Interviewer: A tryptophan near the target's C-terminus marks this site, alongside a helix and a stretch of strand. The target is a putative Se/S carrier protein-like domain-containing protein from Tetragenococcus halophilus.

Its sequence is: MECLLTFSNTHQVMKAEDVLNKQNIFTKPMPLPRDLGDFCGISLRIDRGQIEQGCEILRCNDVNLDGIYDIIQKNNKKEYVPWQN

The starting nanobody is: QVQLVESGGGLVQAGGSLRLSCAASRYTNIYEYRAWFRRAPGKEREFVAAISWDGGSTYYADSVKGRFTISRDHAKNTVSLQMNSLRPEDTAVYYCAITFNRRGLTSEKHYSYWGQGTRVTVSA

Folding the sequences together gives this model.
């Protein structure tokens, strides 16, 4: 099960991907879903089991995270539900 | 699991003041925003105010700016809403909520946790 991390700009996404990768937390970039914003952006998919560790790494590296969502696969479609820790 | 409990609702005459409080059962993380929403009879739930984790950023609906003040006591893990110059149209059930999405503060769909609400009635 995966979570989606959203960011304010490409610089933050690249920084996030770099600091997470250095700690062996792999992410997969994808376009910001229209459900979550009206602008063109990039977000990162991350394993749900790594979300708390990932958030701590981002915090320690001063990455500006805009949002955290659970990704739910339902009836051929992905839904983005606010994450609950 | 985070549980949110609102308190401080009641009956007050127009022009009066009330202070609402929202206690959270545990701390979340630095990306938390805590907000107040309200639902008036027959209307959809609407954004009232939000505050960042460290209290450094606050946000208000236009209808309450200058009259309502959101604040937080981090040590007690509580957020308060001071409501002054109350009007009959402020009558609603007020809900505390938490989101980890700073761009969607005014949209209820982005909120992870909700309290059960506290009723505020402002009489003419």
């Amino acid at each position: 099960m995966e979570c989606l991390l959203t960011f304010s700009n490409t610089h933050q996404v690249m920084k996030a991907e770099d600091v997470l990768n250095k700690q062996n937390i792999f992410t997969k970039p994808m376009p910001l879903p229209r459900d979550l914003g009206d602008f063109c952006g990039i977000s990162l998919r991350i394993d749900r089991g790594q979300i708390e560790q990932g958030c701590e790494i981002l915090r320690c590296n001063d990455v500006n995270l805009d949002g955290i969502y659970d990704i739910i696969q339902k009836n051929n479609k992905k839904e983005y539900v606010p994450w609950q820790n | 699991q985070v549980q949110l409990v609102e308190s401080g609702g009641g009956l007050v005459q127009a022009g009066g003041s009330l202070r609402l409080s929202c206690a959270a059962s545990r701390y979340t993380n630095i990306y938390e925003y805590r907000a107040w929403f309200r639902r008036a009879p027959g209307k959809e739930r609407e954004f009232v105010a939000a505050i960042s984790w460290d209290g450094g950023s606050t946000y208000y609906a236009d209808s309450v700016k200058g009259r309502f003040t959101i604040s937080r006591d981090h040590a007690k893990n509580t957020v308060s809403l001071q409501m002054n110059s109350l009007r009959p149209e402020d009558t609603a059930v007020y809900y505390c909520a938490i989101t980890f999405n700073r761009r969607g503060l005014t949209s209820e769909k982005h909120y992870s946790y909700w309290g059960q609400g506290t009723r505020v009635t402002v009489s003419a």

How do they meet?

Designer: The structures and binding effects all come from computation, not measurement. With each chain numbered sequentially, the binder's CDR1 loop lies against the target helix around C55 and R59, while CDR3 follows the strand from D66 to Y69 and reaches that tryptophan, W83.

Interviewer: In CDR3, R102 rests on the target's D66, with a salt bridge and a backbone hydrogen bond. What does R102Y do?

Designer: Predicted binding is reduced, and the mutant has no reliable placement on the target. A neutral ring may suit this acidic spot less than a flexible arginine does. R102 stays.

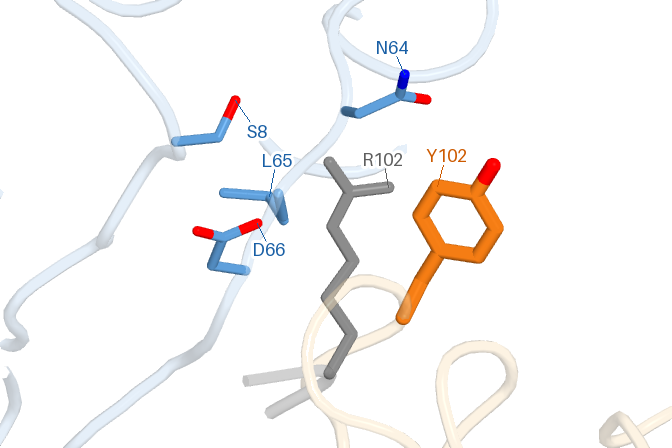
R102Y near target S8, N64, L65 and D66, with the old side chain gray, the new one orange and target residues blue. Throughout, dashed lines are the polar contacts of just the one model drawn; a bond that most other predictions lack is treated as absent in the text.

Interviewer: The binder's Y111 only grazes target P82. What about Y111R?

Designer: Predicted affinity falls, and the binding arrangement becomes uncertain. So faint a contact doesn't explain that, though the tyrosine may help shape CDR3. Y111 is kept.

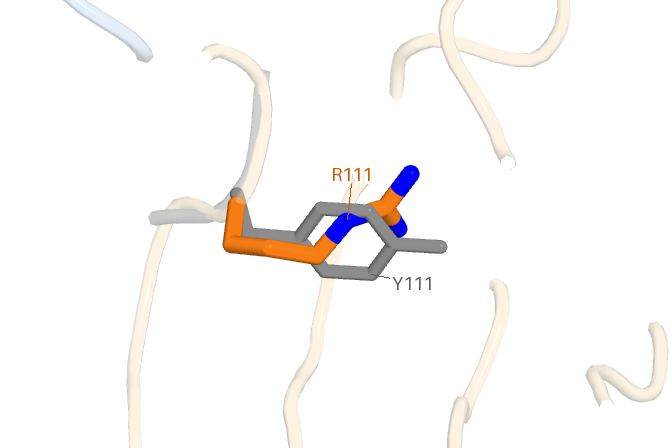
Y111R laid onto the earlier design's pose, with no target residue close enough to draw.

Interviewer: In CDR1, I30 leans on R59 of the target helix. How does I30P fare?

Designer: Predicted binding is greatly improved, making this the best design so far. Proline still meets R59, while the binder's N29 gains contact with target C55, and its Y31 with L58 and R59. Some CDR3 contacts, to target S8, D35 and G67, drop away. Proline restricts the backbone, which probably holds CDR1 in a shape that fits the helix.

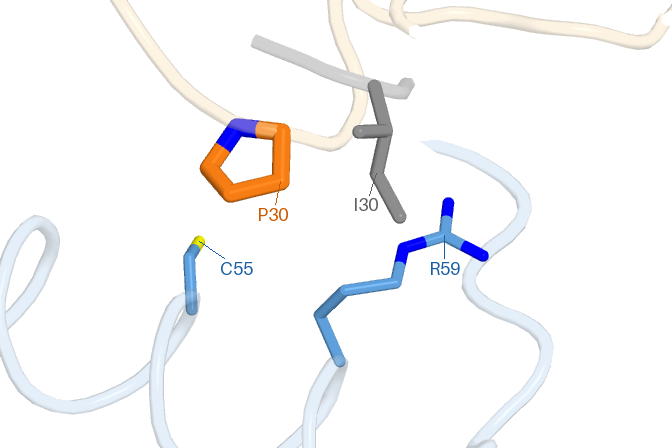
I30P beside target C55 and R59.

Interviewer: With that proline in place, the binder's N101 hydrogen-bonds to target Y69. What happens with N101M?

Designer: Predicted affinity falls sharply, and no trustworthy complex emerges. Methionine gives up the amide and is longer, so it may not fit beside the target strand. The mutation is dropped.

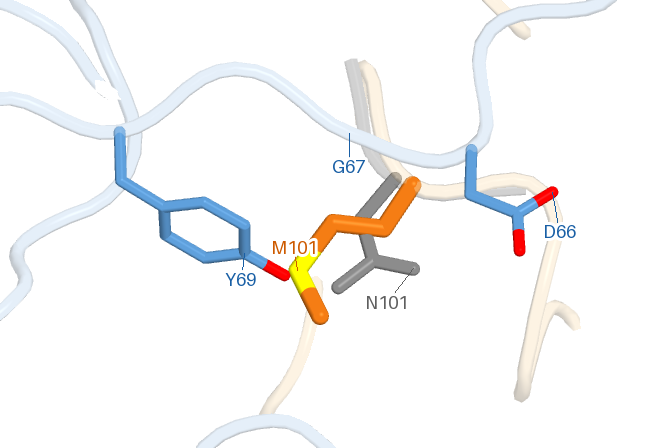
N101M with target D66, G67 and Y69.

Interviewer: Next door, F100 sits against target I68 and W83. And F100Y?

Designer: That mutation is predicted to improve binding, and it is carried forward with I30P. Tyrosine keeps both contacts, and its backbone now hydrogen-bonds to that of I68. The added hydroxyl has no identified partner on the target, so it may act indirectly, by changing how the ring or loop settles.

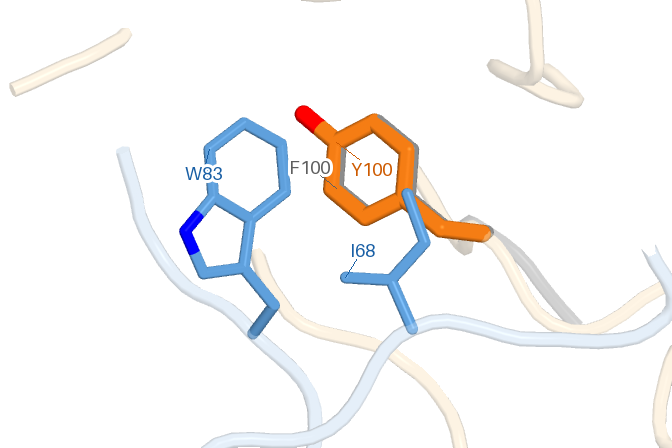
F100Y against target I68 and W83.

Interviewer: The binder's N101 still has its hydrogen bond to target Y69. What does N101K give?

Designer: A large drop in predicted affinity against the best design so far, with no dependable pose. Lysine is long and charged, and there may be too little room to hold it while keeping its tip in water.

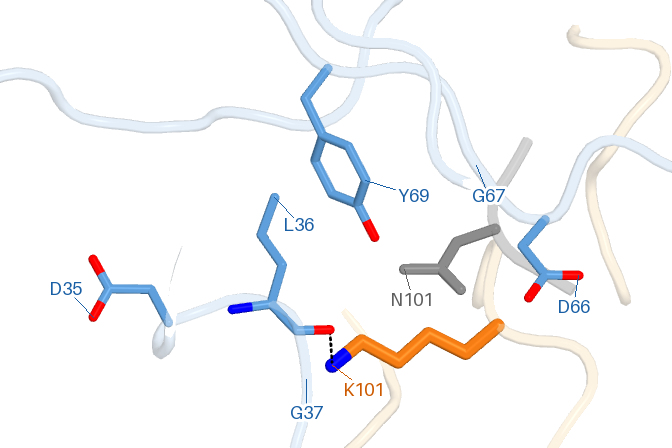
N101K among target D35, L36, G37, D66, G67 and Y69.

Interviewer: And N101F, trading that same hydrogen bond for a ring?

Designer: Predicted binding is again much reduced, so asparagine remains. The mutant cannot be placed with confidence. A ring could in principle stack on target Y69, but its bulk is probably too much here.

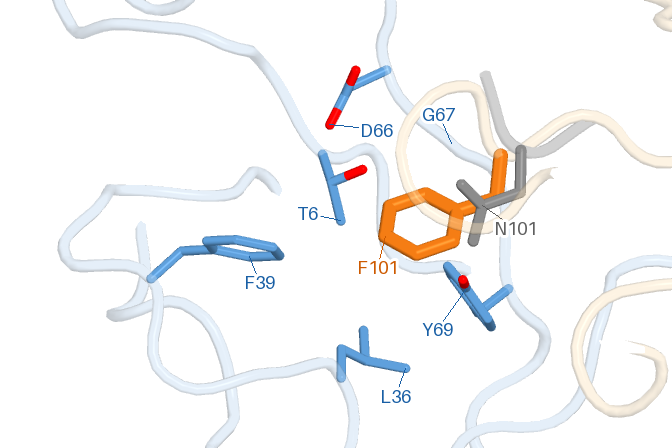
N101F among target T6, L36, F39, D66, G67 and Y69.

Interviewer: What about N101V, which also gives up the bond to target Y69?

Designer: Predicted affinity rises, and this becomes the best design so far. Valine nestles against Y69. Nearby, the binder's R103 gains contact with target F39, while its R102 loses the salt bridge to D66. Since methionine, lysine and phenylalanine are all larger, the likely preference is for a compact side chain. Valine's branching also suits an extended backbone running beside a strand.

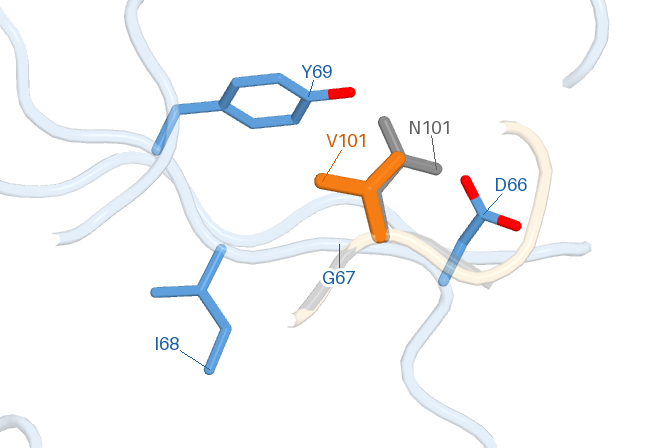
N101V alongside target D66, G67, I68 and Y69.

Interviewer: Back in CDR1, Y31 touches target C55, L58, R59 and L65, and hydrogen-bonds to the backbone of L58, R59 and V63. What does Y31F do?

Designer: It is predicted to impair binding severely. Phenylalanine keeps the same packing, but the hydrogen bonds vanish. Only the hydroxyl differs, which suggests that it anchors the ring to the target backbone where the helix gives way to a loop.

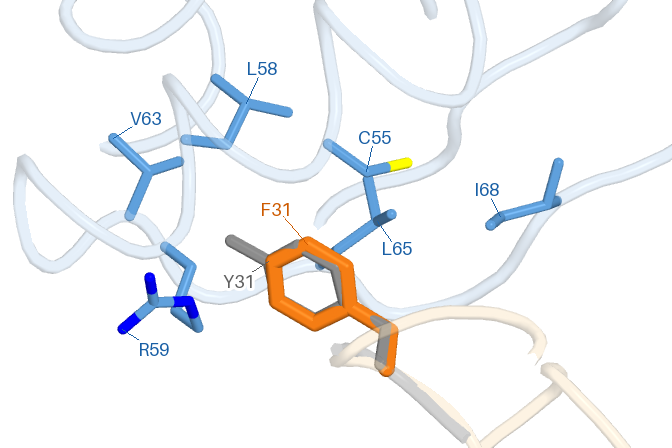
Y31F surrounded by target C55, L58, R59, V63, L65 and I68.

Interviewer: The binder's Y100 lies on target I68 and W83 and pairs with the I68 backbone. How does Y100V compare?

Designer: Predicted binding is greatly reduced. Valine retains those interactions, and other CDR3 residues even gain contacts with target P82, Q84 and N85, so the contacts don't account for the loss. Perhaps a small side chain covers I68 and W83 less fully than tyrosine.

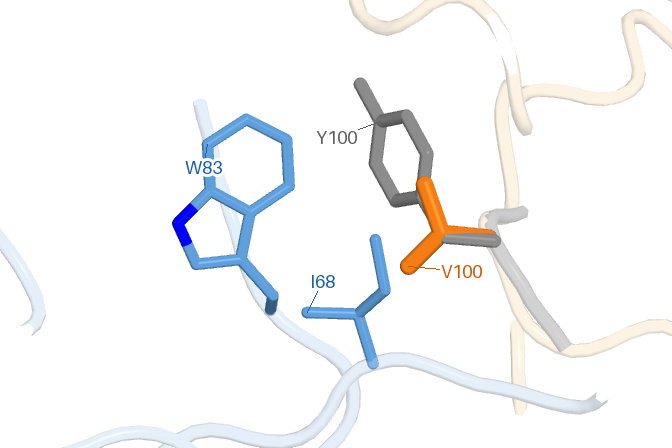
Y100V beside target I68 and W83.

Interviewer: Suppose the binder's Y31, with its ring on the helix and its hydroxyl on the target backbone, becomes an acid: Y31E?

Designer: Predicted affinity falls steeply. Glutamate forms a salt bridge with target R59 and touches C55, L65 and I68, but the bonds to the backbone are gone. The binder's Y27, N29 and P30 also lose helix contacts. Apparently neither the charge pair nor some new CDR3 contacts can replace the tyrosine anchor.

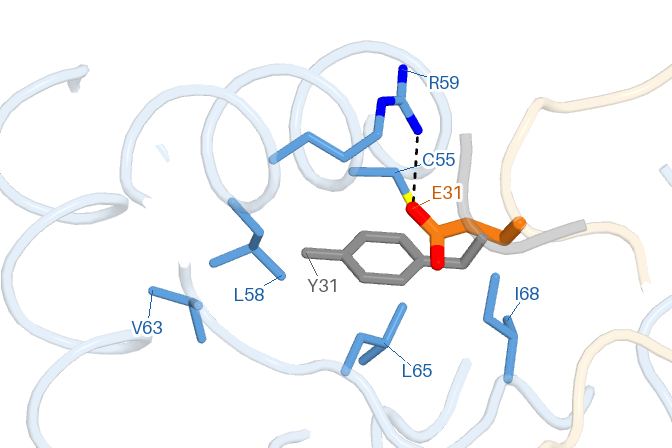
Y31E with target C55, L58, R59, V63, L65 and I68.

Interviewer: Y100F returns phenylalanine to the binder position facing target I68 and W83. What follows?

Designer: A large reduction in predicted binding, so Y100 stays. Phenylalanine keeps the packing and even the backbone hydrogen bond to I68, so that bond doesn't require tyrosine. The predictions favor the hydroxyl with either asparagine or valine at binder position 101, for a reason the contacts leave open.

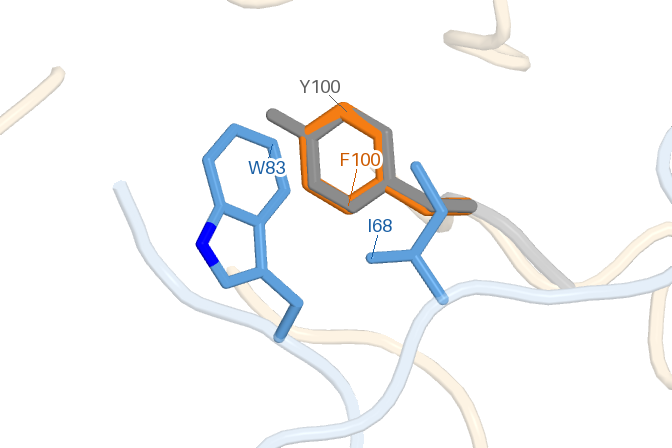
Y100F next to target I68 and W83.

Interviewer: In the best design so far, P30 fits against target C55, E56 and R59. What about P30W?

Designer: The mutation is predicted to impair binding greatly. Tryptophan touches only E56. The binder's Y27 loses its hydrogen bond to that residue, and Y31 loses its bond to the target's L58 backbone. A bulky ring on a freer backbone probably unsettles the neighboring loop residues.

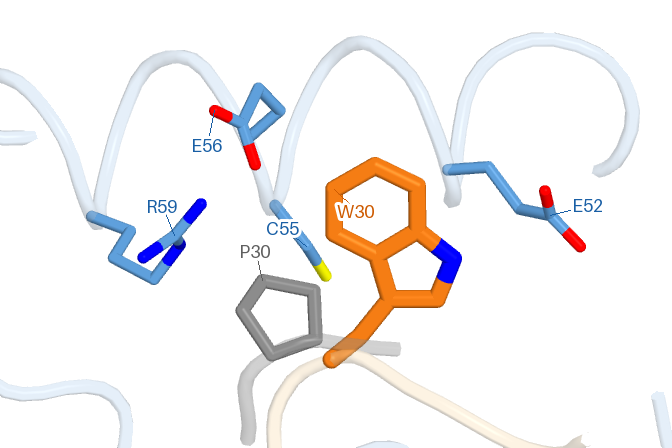
P30W facing target E52, C55, E56 and R59.

Interviewer: Y31R puts a different hydrogen-bond donor where the binder's tyrosine reaches the backbone of target L58, R59 and V63. How does it do?

Designer: Predicted binding is far weaker, and the mutant's position on the target is unresolved. Arginine lacks the rigid ring that aims tyrosine's hydroxyl, and its charge may be unwelcome beside target R59.

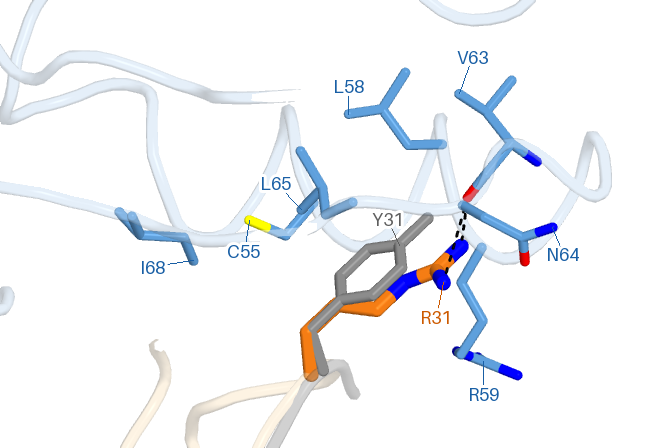
Y31R near target C55, L58, R59, V63, N64, L65 and I68.

Interviewer: And P30H, in place of the proline touching target C55, E56 and R59?

Designer: Predicted affinity falls a long way. Histidine keeps only the R59 contact, and the binder's Y27 and Y31 lose the same hydrogen bonds as with tryptophan, although R102 regains its salt bridge to target D66. Isoleucine, tryptophan and histidine all trail proline, consistent with a need for its compact, constrained shape.

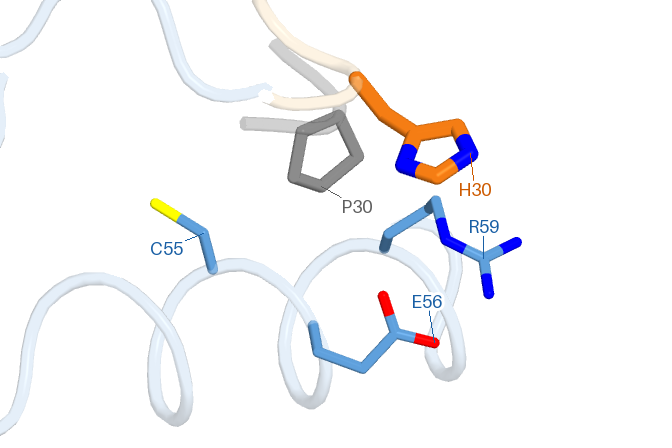
P30H beside target C55, E56 and R59.

Interviewer: The binder's H110 now just brushes target Y69 and P82. What comes of H110I?

Designer: Predicted binding is strongly reduced. Isoleucine makes only a glancing contact with P82. The binder gains interactions with target D66, P82 and N85 elsewhere, but its Y31 loses the bond to the L58 backbone. The local contacts explain little, though a change reaching CDR1 suggests that the whole nanobody sits differently.

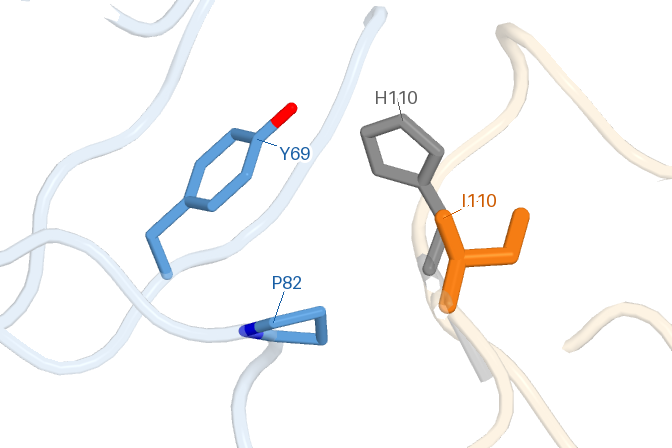
H110I with target Y69 and P82.

Interviewer: In CDR1, N29 contacts both target C55 and W83. What does N29Y do?

Designer: It is predicted to impair binding substantially. Tyrosine keeps W83 but exchanges C55 for E52, to which it hydrogen-bonds. Despite new contacts with target R59 and P82, the binder's S112 and Y113 lose hydrogen bonds to Q84 and N85. The larger side chain may disturb how the target's tail meets CDR3. N29 stays.

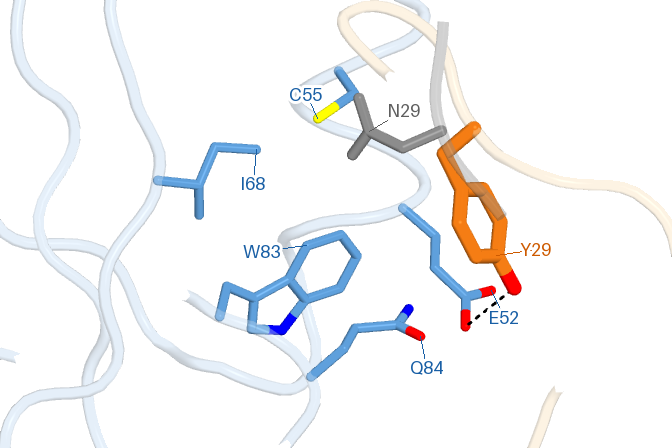
N29Y among target E52, C55, I68, W83 and Q84.

Interviewer: Which design comes out best overall?

Designer: The one combining I30P, F100Y and N101V. Its predicted binding is greatly improved over the start, and its interface is modelled with confidence.

Its sequence is: QVQLVESGGGLVQAGGSLRLSCAASRYTNPYEYRAWFRRAPGKEREFVAAISWDGGSTYYADSVKGRFTISRDHAKNTVSLQMNSLRPEDTAVYYCAITYVRRGLTSEKHYSYWGQGTRVTVSA

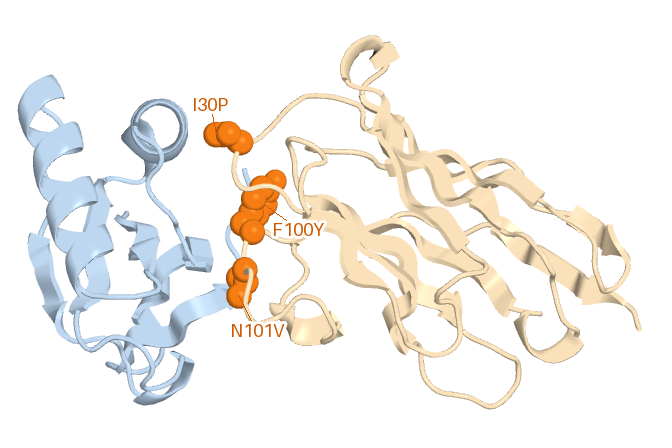
The whole final complex, with the target pale blue, the binder pale orange and the side chains from I30P, F100Y and N101V as orange spheres.

Interviewer: So what does this target want from a binder?

Designer: The predictions favor a grip on both helix and strand. Against the helix, they favor proline at binder position 30 and tyrosine at 31, its ring packed and its hydroxyl bonded to the target backbone. Along the strand, they favor tyrosine at 100 over target I68 and W83, and a compact valine at 101 against Y69. Arginine is preferred to tyrosine at 102, whose backbone pairs with target D66, while the binder's R103 supplies the salt bridge. Its S112 and Y113 hold the target's tail, though these mutants leave them and R103 unvaried.

The predictions disfavor large aromatic side chains at binder positions 29 and 30, long or bulky ones at 101, and removing the hydroxyl at 31 or 100. They also argue for keeping H110 and Y111, since a residue that hardly meets the target can still be costly to replace.